# Editing an antibody Fv against a DUF86 protein

The target is a DUF86 domain-containing protein from Nitrobacteraceae.

Target sequence: MPGRDRHCRTARSGRCRPHPDGSCAVAVSRRSVLDWLNDIIAWGERLEGHLAGVSYEGFLNDPKTQDAAAKCAEAIGVAANELAKLDPTLEARFPELQLGLAYRARNKLSHGYYMVEQQIVWTTVTISIPQTVAAARRAKYLF

Starting Fv, numbered sequentially along each chain: VH: EVQLQESGPSLVKPSQTLSLTCSVTGDSITSNYWNWIRKFPGNKLEYMGYIFADGATYYNPSLESRISITRDTSKNQYYLQLNSVTTEDTATYFCARAGPQLKLDYWGQGTTLTVSS VL: QAVVTQESALTTSPGETVTLTCRSSTGAITTGHLVNWVQEKPDHLFTGLIGGKNNRLPGVPARFSGSLIGDKAALTITGAQTEDEAIYFCALWHKTQWVFGGGTKLTVL

Predicted starting complex, target first:
Amino acid sequence: MPGRDRHCRTARSGRCRPHPDGSCAVAVSRRSVLDWLNDIIAWGERLEGHLAGVSYEGFLNDPKTQDAAAKCAEAIGVAANELAKLDPTLEARFPELQLGLAYRARNKLSHGYYMVEQQIVWTTVTISIPQTVAAARRAKYLF
Amino acid sequence: EVQLQESGPSLVKPSQTLSLTCSVTGDSITSNYWNWIRKFPGNKLEYMGYIFADGATYYNPSLESRISITRDTSKNQYYLQLNSVTTEDTATYFCARAGPQLKLDYWGQGTTLTVSS
Amino acid sequence: QAVVTQESALTTSPGETVTLTCRSSTGAITTGHLVNWVQEKPDHLFTGLIGGKNNRLPGVPARFSGSLIGDKAALTITGAQTEDEAIYFCALWHKTQWVFGGGTKLTVL
């Protein structure tokens, strides 16, 4: 399977960062605004898949779905933060991206707040993050 | 080749609702931005709003209380509705596509609408 | 509330170079902005000329070019032709929408 998961090569930095589709990005290349937007979209589509047909009550009783959703939201928050650093004017030009909010949501999930505040986690993964993902699809047209 | 064509009435009475259709061929309205723009007598253009590939809309704040943009993806058409029209809404109405980098690359022929008693 | 300002009218002659400008009330127009130039000919015929990063749109003659001059966007017609007589609008993407200039009527005598 050439060029997919196994052709992460050591470059000067020596690291690959996997994408949600199983591919690997070379860590030494500069990531563009479009690259980060595509990461947000790809993780968002994975999140949507994990939550397909899932009710709030079902979510509360399913730790696997909770963990999968949290992972996707964390990845999106990391990408949102990197995007905000790379292009500090983007969120002002496209406020629906909510990059700061996505990053703060990731920080809460990383610190274990989701174990106590399930309603907030649910709102984050079913409303807030999807809004950022949809806005990312629109924002790609700027580039 | 992408083509856009406006259709609808040429005359509407004050206080009524203006309704226009944009028929699109050569591209799917489930990709790109789809815009409504109007040109007043005296050559002033006003951006009215868009519907994006995912169905999300944006409206010029000056029109926000009166405007609605909707679509039918099965017909590859999108629509403009403007409520409570006055004679000041008399204009030529255009649909236009915005592709990558928001290029306004394809325009309809325009349809002139008069608001008169 | 951005206001986009253009010359109201310009006159040129066939074969001459003419430059139309586009200014924003919100500050300098830079490479980070998206600007479109569109041409209107009689009977409401709108044709996109320049978009993206000053790229000519498909089918647009090479005599049309877009640029930045100082704080303004510019449309230059190198070797103007009689069929270039038209109204030229610039549009600036500001926040979430297009803002159009008032249009420049170009006369070619």
């Amino acid at each position: 399977m050439p060029g997919r998961d196994r052709h992460c090569r050591t470059a000067r930095s020596g690291r690959c960062r996997p994408h949600p589709d199983g591919s690997c990005a070379v860590a030494v290349s500069r990531r563009s605004v479009l690259d980060w937007l595509n990461d947000i979209i790809a993780w968002g589509e994975r999140l949507e898949g994990h939550l397909a047909g899932v009710s709030y009550e079902g979510f509360l009783n399913d730790p696997k779905t909770q963990d999968a959703a949290a992972k996707c939201a964390e990845a999106i928050g990391v990408a949102a933060n990197e995007l905000a650093k790379l292009d500090p004017t983007l969120e002002a030009r496209f406020p629906e991206l909510q990059l700061g909010l996505a990053y703060r949501a990731r920080n809460k999930l990383s610190h274990g707040y989701y174990m106590v505040e399930q309603q907030i986690v649910w709102t984050t993964v079913t409303i807030s993050i999807p809004q950022t993902v949809a806005a990312a699809r629109r924002a790609k047209y700027l580039f | 080749e992408v083509q856009l064509q406006e259709s609808g009435p040429s005359l509407v009475k004050p206080s009524q609702t203006l309704s226009l259709t944009c028929s699109v061929t050569g591209d799917s309205i489930t990709s790109n931005y789809w815009n409504w723009i109007r040109k007043f007598p005296g050559n002033k253009l006003e951006y009215m709003g868009y519907i994006f590939a995912d169905g999300a809309t944006y409206y010029n704040p000056s029109l926000e209380s009166r405007i609605s943009i909707t679509r039918d993806t099965s017909k590859n058409q999108y629509y403009l509705q403007l409520n409570s029209v006055t004679t000041e809404d008399t204009a030529t109405y255009f649909c236009a596509r915005a592709g990558p980098q928001l290029k306004l690359d394809y325009w309809g022929q325009g349809t002139t609408l008069t608001v008169s008693s | 509330q951005a206001v986009v300002t253009q010359e109201s009218a310009l006159t040129t002659s066939p074969g001459e170079t003419v430059t139309l400008t586009c200014r924003s009330s919100t500050g300098a127009i830079t490479t980070g902005h998206l600007v479109n130039w569109v041409q209107e000919k009689p009977d409401h015929l709108f044709t996109g000329l320049i978009g993206g990063k000053n790229n000519r749109l498909p089918g647009v003659p090479a005599r049309f070019s877009g640029s930045l001059i100082g704080d303004k966007a510019a449309l230059t017609i190198t070797g103007a032709q009689t069929e270039d007589e038209a109204i030229y609008f610039c549009a600036l993407w500001h926040k979430t929408q297009w803002v159009f200039g008032g249009g420049t009527k170009l006369t070619v005598l």

All structures and outcomes here came from prediction rather than measurement, and real binding may differ.

## Round 1: heavy-chain F52M

With F52M engineered in, the Fv was predicted to be a far looser partner. In CDR-H2, F52 had packed against target R137, R138 and Y141, whereas the methionine variant could not be placed reliably. A flat, rigid ring probably supported those long arginines and the tyrosine better than a flexible chain could. The starting design remained the running best.

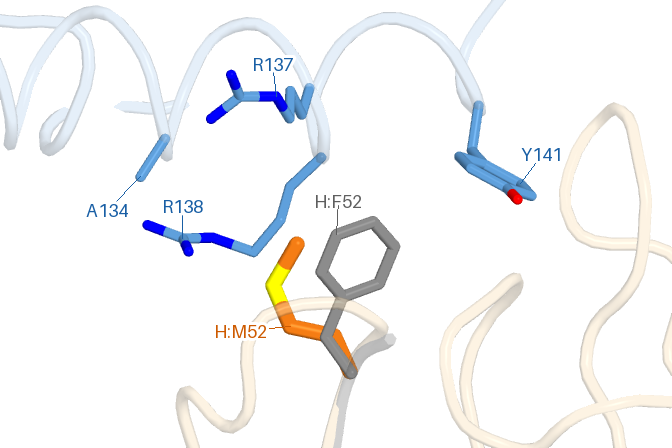
Heavy-chain F52M, overlaid on the earlier pose near target R137, R138 and Y141, with the old side chain gray, the new one orange and target residues blue. These views use one predicted model apiece and draw its polar contacts as dashes; some don't hold up in repeat predictions, and the text doesn't count them.

## Round 2: heavy-chain N32D + P100D, light-chain L34I

Basically, this trio pushed predicted binding downward, and it was dropped. Heavy-chain D32 in CDR-H1 preserved the asparagine's hydrogen bonds and packing with target Y141. However, heavy-chain D100 in CDR-H3 only grazed that ring, and light-chain I34 in CDR-L1 only grazed target L142, where both original residues had packed. The lost nonpolar contact may have outweighed a new backbone hydrogen bond from light-chain G32 to target R93.

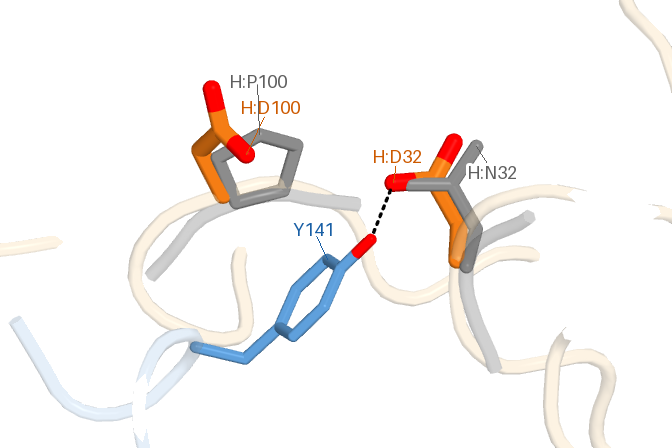
Heavy-chain N32D + P100D beside target Y141.

## Round 3: heavy-chain Y33F + P100M, light-chain G32I

With these edits, the modelled Fv appeared to bind more tightly and became the running best. Heavy-chain F33 in CDR-H1 gave up the tyrosine's hydrogen bond to the target R138 backbone, but packed on R138 as well as Y141. Heavy-chain M100 kept the proline's contact with Y141.

Light-chain I32 in CDR-L1 packed against target T89 and R93 and made a backbone hydrogen bond to the latter, where glycine had made no lasting contact. Heavy-chain Y50 also reached target R138, and light-chain T96 reached target F94 and E96. Broader packing plausibly helped, though no single edit could be credited.

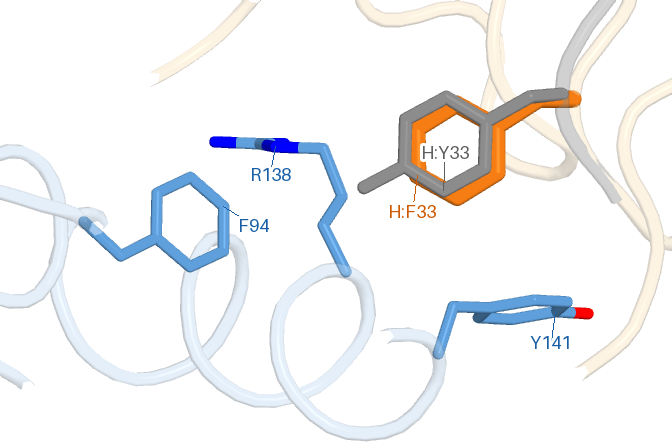
Heavy-chain Y33F among target F94, R138 and Y141.

## Round 4: heavy-chain G99L

Introducing G99L gave much looser predicted binding, so glycine stayed. This CDR-H3 residue had only brushed target Y141, and with leucine there was no trustworthy pose. Glycine takes little room and allows unusual backbone angles, either of which the loop may have needed.

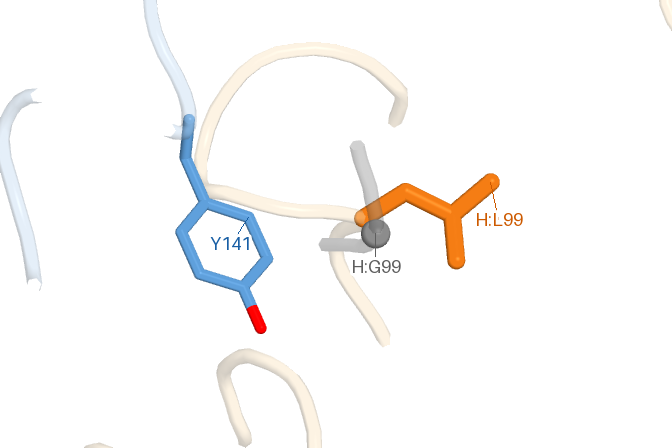
Heavy-chain G99L, overlaid on the earlier pose near target Y141.

## Round 5: light-chain I32W

Benchmarked against the running best, I32W ranked far lower for predicted binding and was discarded. Tryptophan kept the backbone hydrogen bond to target R93, but packed on target D87 and T89 instead of T89 and R93. Light-chain W93 and T96 gained contacts, while heavy-chain N32 lost a hydrogen bond to target Y141 and Q101 lost one to the target F143 backbone. The bulky ring may have shifted the Fv at the heavy chain's expense.

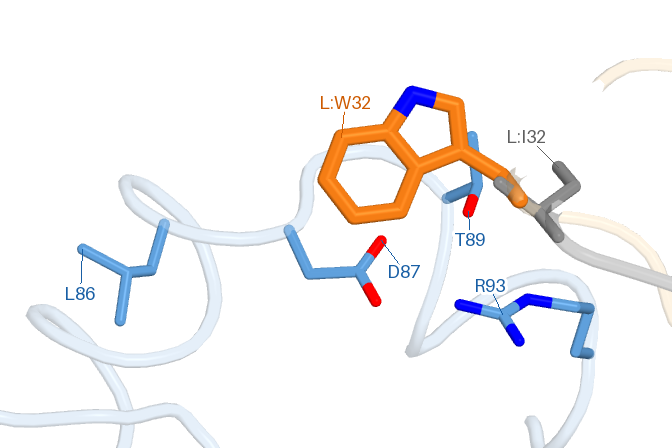
Light-chain I32W near target D87, T89 and R93.

## Round 6: heavy-chain Y50L

The computed verdict on Y50L was detrimental, and tyrosine was retained. This CDR-H2 residue had packed on target R138, which leucine no longer touched consistently. Light-chain W93 gained packing on target R93, but heavy-chain F52 lost target R137, and the same two hydrogen bonds as in round 5 disappeared. The shorter side chain perhaps left the neighborhood of R138 less well supported.

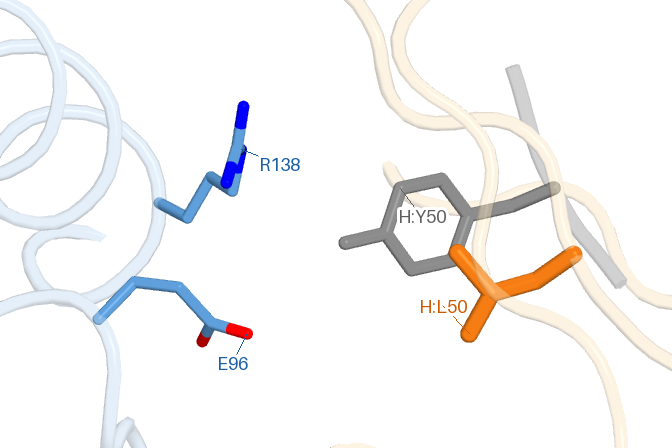
Heavy-chain Y50L near target E96 and R138.

## Round 7: heavy-chain D54F + G99R, light-chain I32E

Engineering in this set made the Fv a far looser partner in the prediction, and none of it was kept. Heavy-chain D54 in CDR-H2, initially salt-bridged to target R138, only skimmed A134 and R138 in the running best. Heavy-chain G99 had lain near target Y141, and light-chain I32 had packed on target T89 and R93. The variant yielded no dependable pose. Given round 4, replacing the glycine might have been enough, but the edits could not be separated.

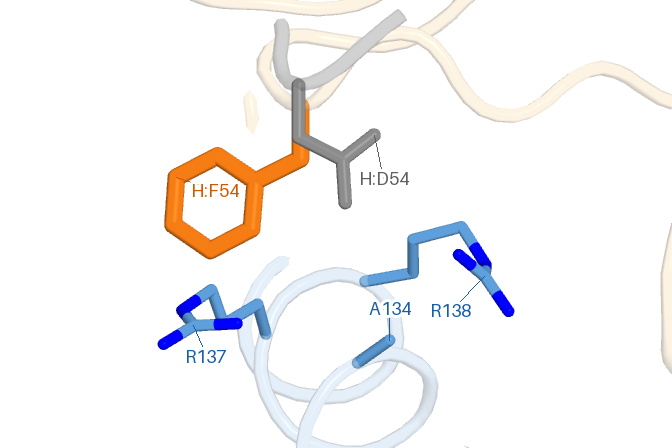
Heavy-chain D54F, overlaid on the earlier pose near target A134, R137 and R138.

## Round 8: heavy-chain G99D

G99D pushed expected binding sharply downward and was rejected. Glycine's light touch on target Y141 again gave way to an uncertain placement. Since nonpolar leucine and acidic aspartate fared alike, the likely problem was space or loop geometry rather than charge.

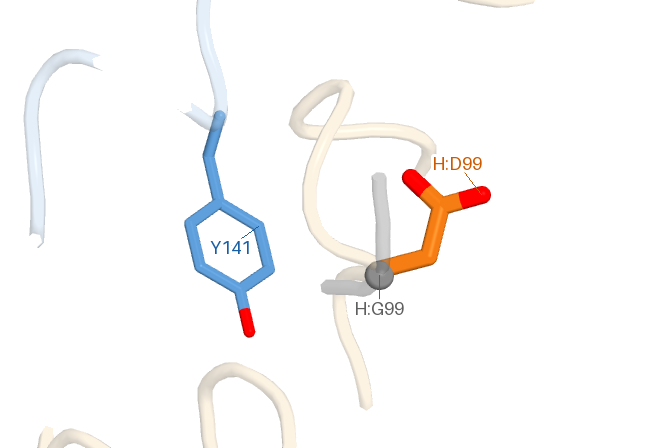
Heavy-chain G99D, overlaid on the earlier pose near target Y141.

## Round 9: heavy-chain L102M, light-chain I32D + K95Q

With these three edits, the modelled Fv appeared to bind about as tightly, so the running best stood. Heavy-chain M102 in CDR-H3 kept the leucine's packing and backbone-to-backbone hydrogen bond with target Y141, but lost L142. Light-chain D32 merely brushed target R93, giving up isoleucine's packing and hydrogen bond. Light-chain Q95 in CDR-L3 stayed as marginal as the lysine, and T96 lost target F94. The contacts did not explain why these losses cost so little.

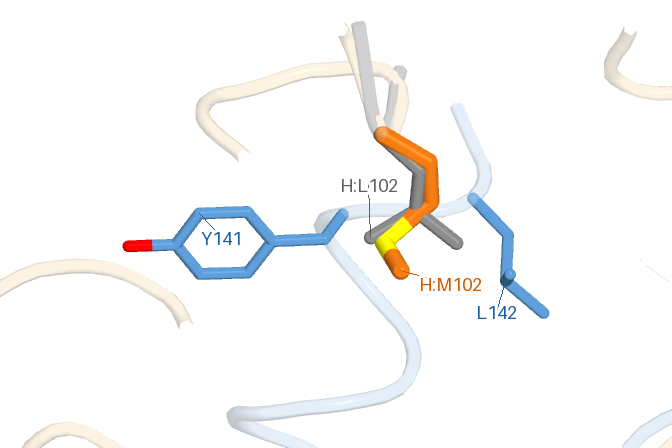
Heavy-chain L102M beside target Y141 and L142.

## Round 10: light-chain Q97H

Introducing Q97H gave tighter predicted binding, and it joined the running best. Neither glutamine nor histidine at this CDR-L3 position made a persistent target contact, and light-chain T96 lost its packing on target F94. An indirect effect on loop shape was possible, but the contacts offered no explanation.

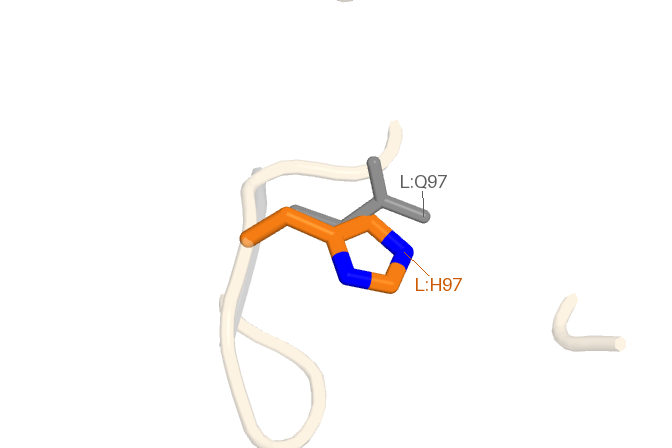
Light-chain Q97H, with no target residue close enough to draw.

## Round 11: heavy-chain A56F, light-chain V35A + W93R

Against the running best, this variant ranked higher for predicted binding, and all three edits were carried forward. In CDR-H2, heavy-chain A56 had scarcely reached target R138, whereas phenylalanine packed against both R138 and E96. Light-chain position 35 in CDR-L1 had no regular target contact before or after. In CDR-L3, light-chain W93 had brushed target R93, F94 and L142, and its arginine replacement brushed only the first.

Light-chain K95 and T96 gained packing on target A92 and P95, respectively. Meanwhile, heavy-chain N32 lost a hydrogen bond to target Y141, Y50 stopped packing on target R138, and F52 lost target R137. The new ring was a plausible contributor, although it was never tested alone.

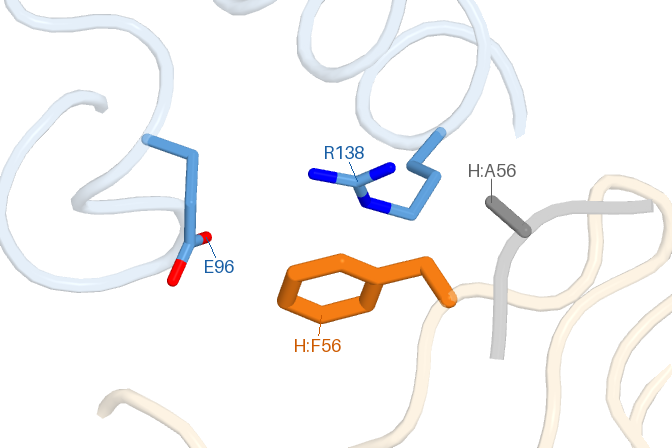
Heavy-chain A56F beside target E96 and R138.

## Round 12: heavy-chain N32L + F52Y + Q101L

The computed verdict on this combination was strongly detrimental, so it was set aside. Heavy-chain L32 still packed on target Y141 but lost the asparagine's backbone hydrogen bond. Y52 kept the phenylalanine's packing on target R138 and Y141, and L101 in CDR-H3 kept the glutamine's backbone bond to Y141 and packing on F143.

Next door, heavy-chain L102 regained target L142 but lost its own backbone bond to Y141, while light-chain K95 lost target A92. Losing two hydrogen bonds to Y141 may have mattered most.

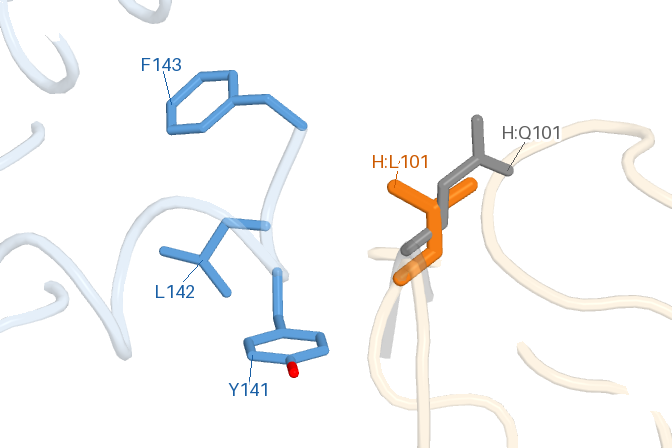
Heavy-chain Q101L near target Y141, L142 and F143.

## Round 13: heavy-chain M100R, light-chain I32D + R93L

With these edits engineered in, the Fv was predicted to be an essentially unchanged partner, and the running best was kept. Heavy-chain R100 only skimmed target Y141 and F143, where methionine had packed on Y141, and heavy-chain L102 lost its backbone bond to that tyrosine. Light-chain L93 lost the arginine's faint contact. Light-chain D32, however, replaced isoleucine's packing on target R93 with a salt bridge, which may have offset the losses.

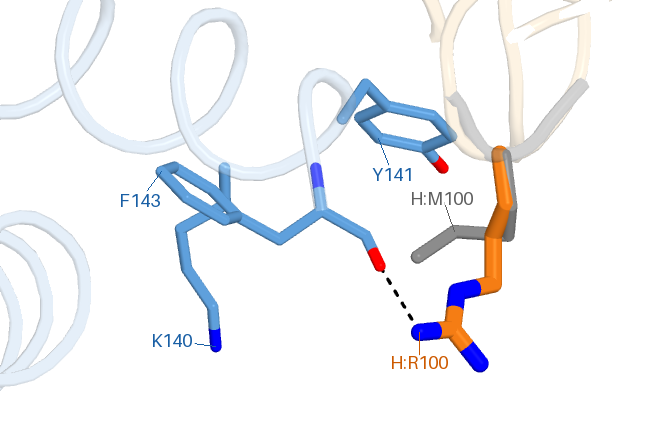
Heavy-chain M100R near target K140, Y141 and F143.

## Round 14: heavy-chain D54S

D54S drove predicted binding far downward, so aspartate stayed. In the running best, D54 once again formed a salt bridge with target R138, while the serine variant had no convincing pose. Serine is shorter and uncharged, which suggested that the charge pairing helped position CDR-H2.

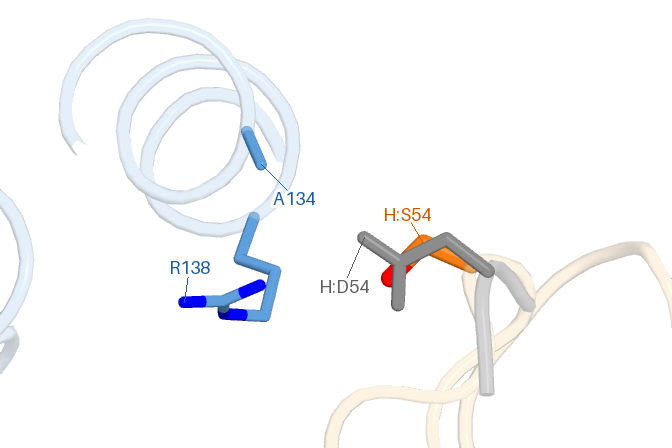
Heavy-chain D54S, overlaid on the earlier pose near target A134 and R138.

## Round 15: heavy-chain F33Y + Y50E, light-chain T96D

With this set, the modelled Fv appeared to bind far less tightly, and it was not adopted. Heavy-chain Y33 kept its packing and restored the hydrogen bond to the target R138 backbone. Heavy-chain N32 and Y58 gained hydrogen bonds to target Y141 and R138, respectively, and F52 regained target R137.

Against that, heavy-chain E50 lost the tyrosine's slight touch on R138. Light-chain D96 in CDR-L3 traded packing on target P95 for a graze of target R93, and K95 lost target A92. Poorly paired acids can be costly to shield from water, which may have outweighed the added bonds.

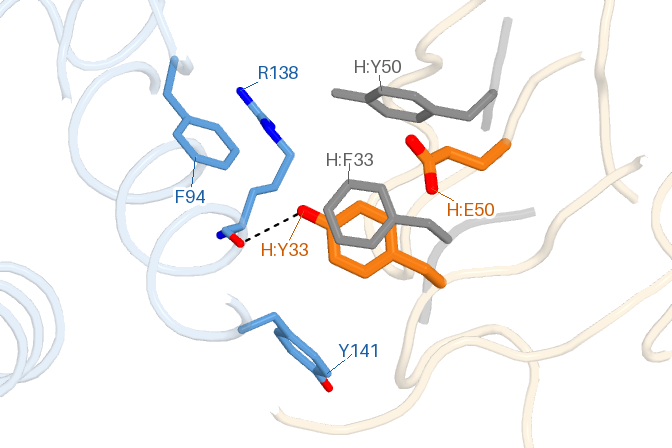
Heavy-chain F33Y + Y50E near target F94, R138 and Y141.

## The overall best

The round 11 design finished best, with a confidently modelled interface and far better predicted binding than the start. It carried heavy-chain Y33F + A56F + P100M and light-chain G32I + V35A + W93R + Q97H.

Final sequence: VH: EVQLQESGPSLVKPSQTLSLTCSVTGDSITSNFWNWIRKFPGNKLEYMGYIFADGFTYYNPSLESRISITRDTSKNQYYLQLNSVTTEDTATYFCARAGMQLKLDYWGQGTTLTVSS VL: QAVVTQESALTTSPGETVTLTCRSSTGAITTIHLANWVQEKPDHLFTGLIGGKNNRLPGVPARFSGSLIGDKAALTITGAQTEDEAIYFCALRHKTHWVFGGGTKLTVL

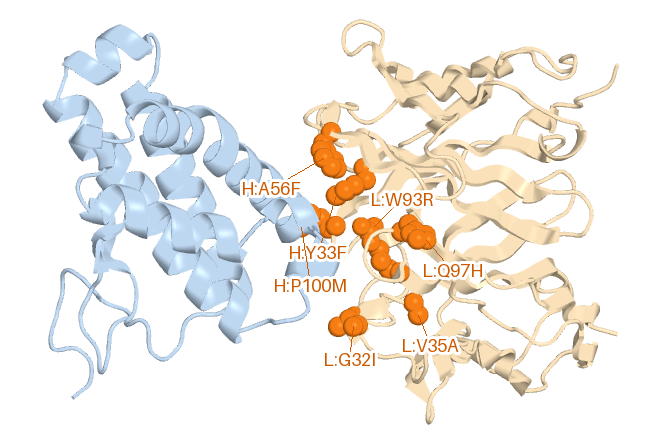
The final complex, with the target pale blue, the Fv pale orange and side chains that differ from the start as orange spheres.

## What this target wants

The predictions favored enclosing target Y141, near the end of a helix, with heavy-chain F33, F52 and M100, while N32, Q101 and L102 held it through backbone hydrogen bonds. Target R138 was best served by an acid at heavy-chain 54 and aromatic rings at 33, 52 and 56. Heavy-chain 50 did best as tyrosine and 99 as glycine.

On the light chain, the predictions favored modest packing from I32, K95 and T96 against target R93, A92 and P95, respectively. Aspartate at 32 was tolerated in combination, and histidine at 97 helped without steady contact.

The predictions argued against replacing heavy-chain G99, removing the charge at 54, swapping the rings at 50 or 52 for nonaromatic side chains, or putting tryptophan at light-chain 32. Added contacts were not enough in themselves, especially when hydrogen bonds to target Y141 were lost in exchange.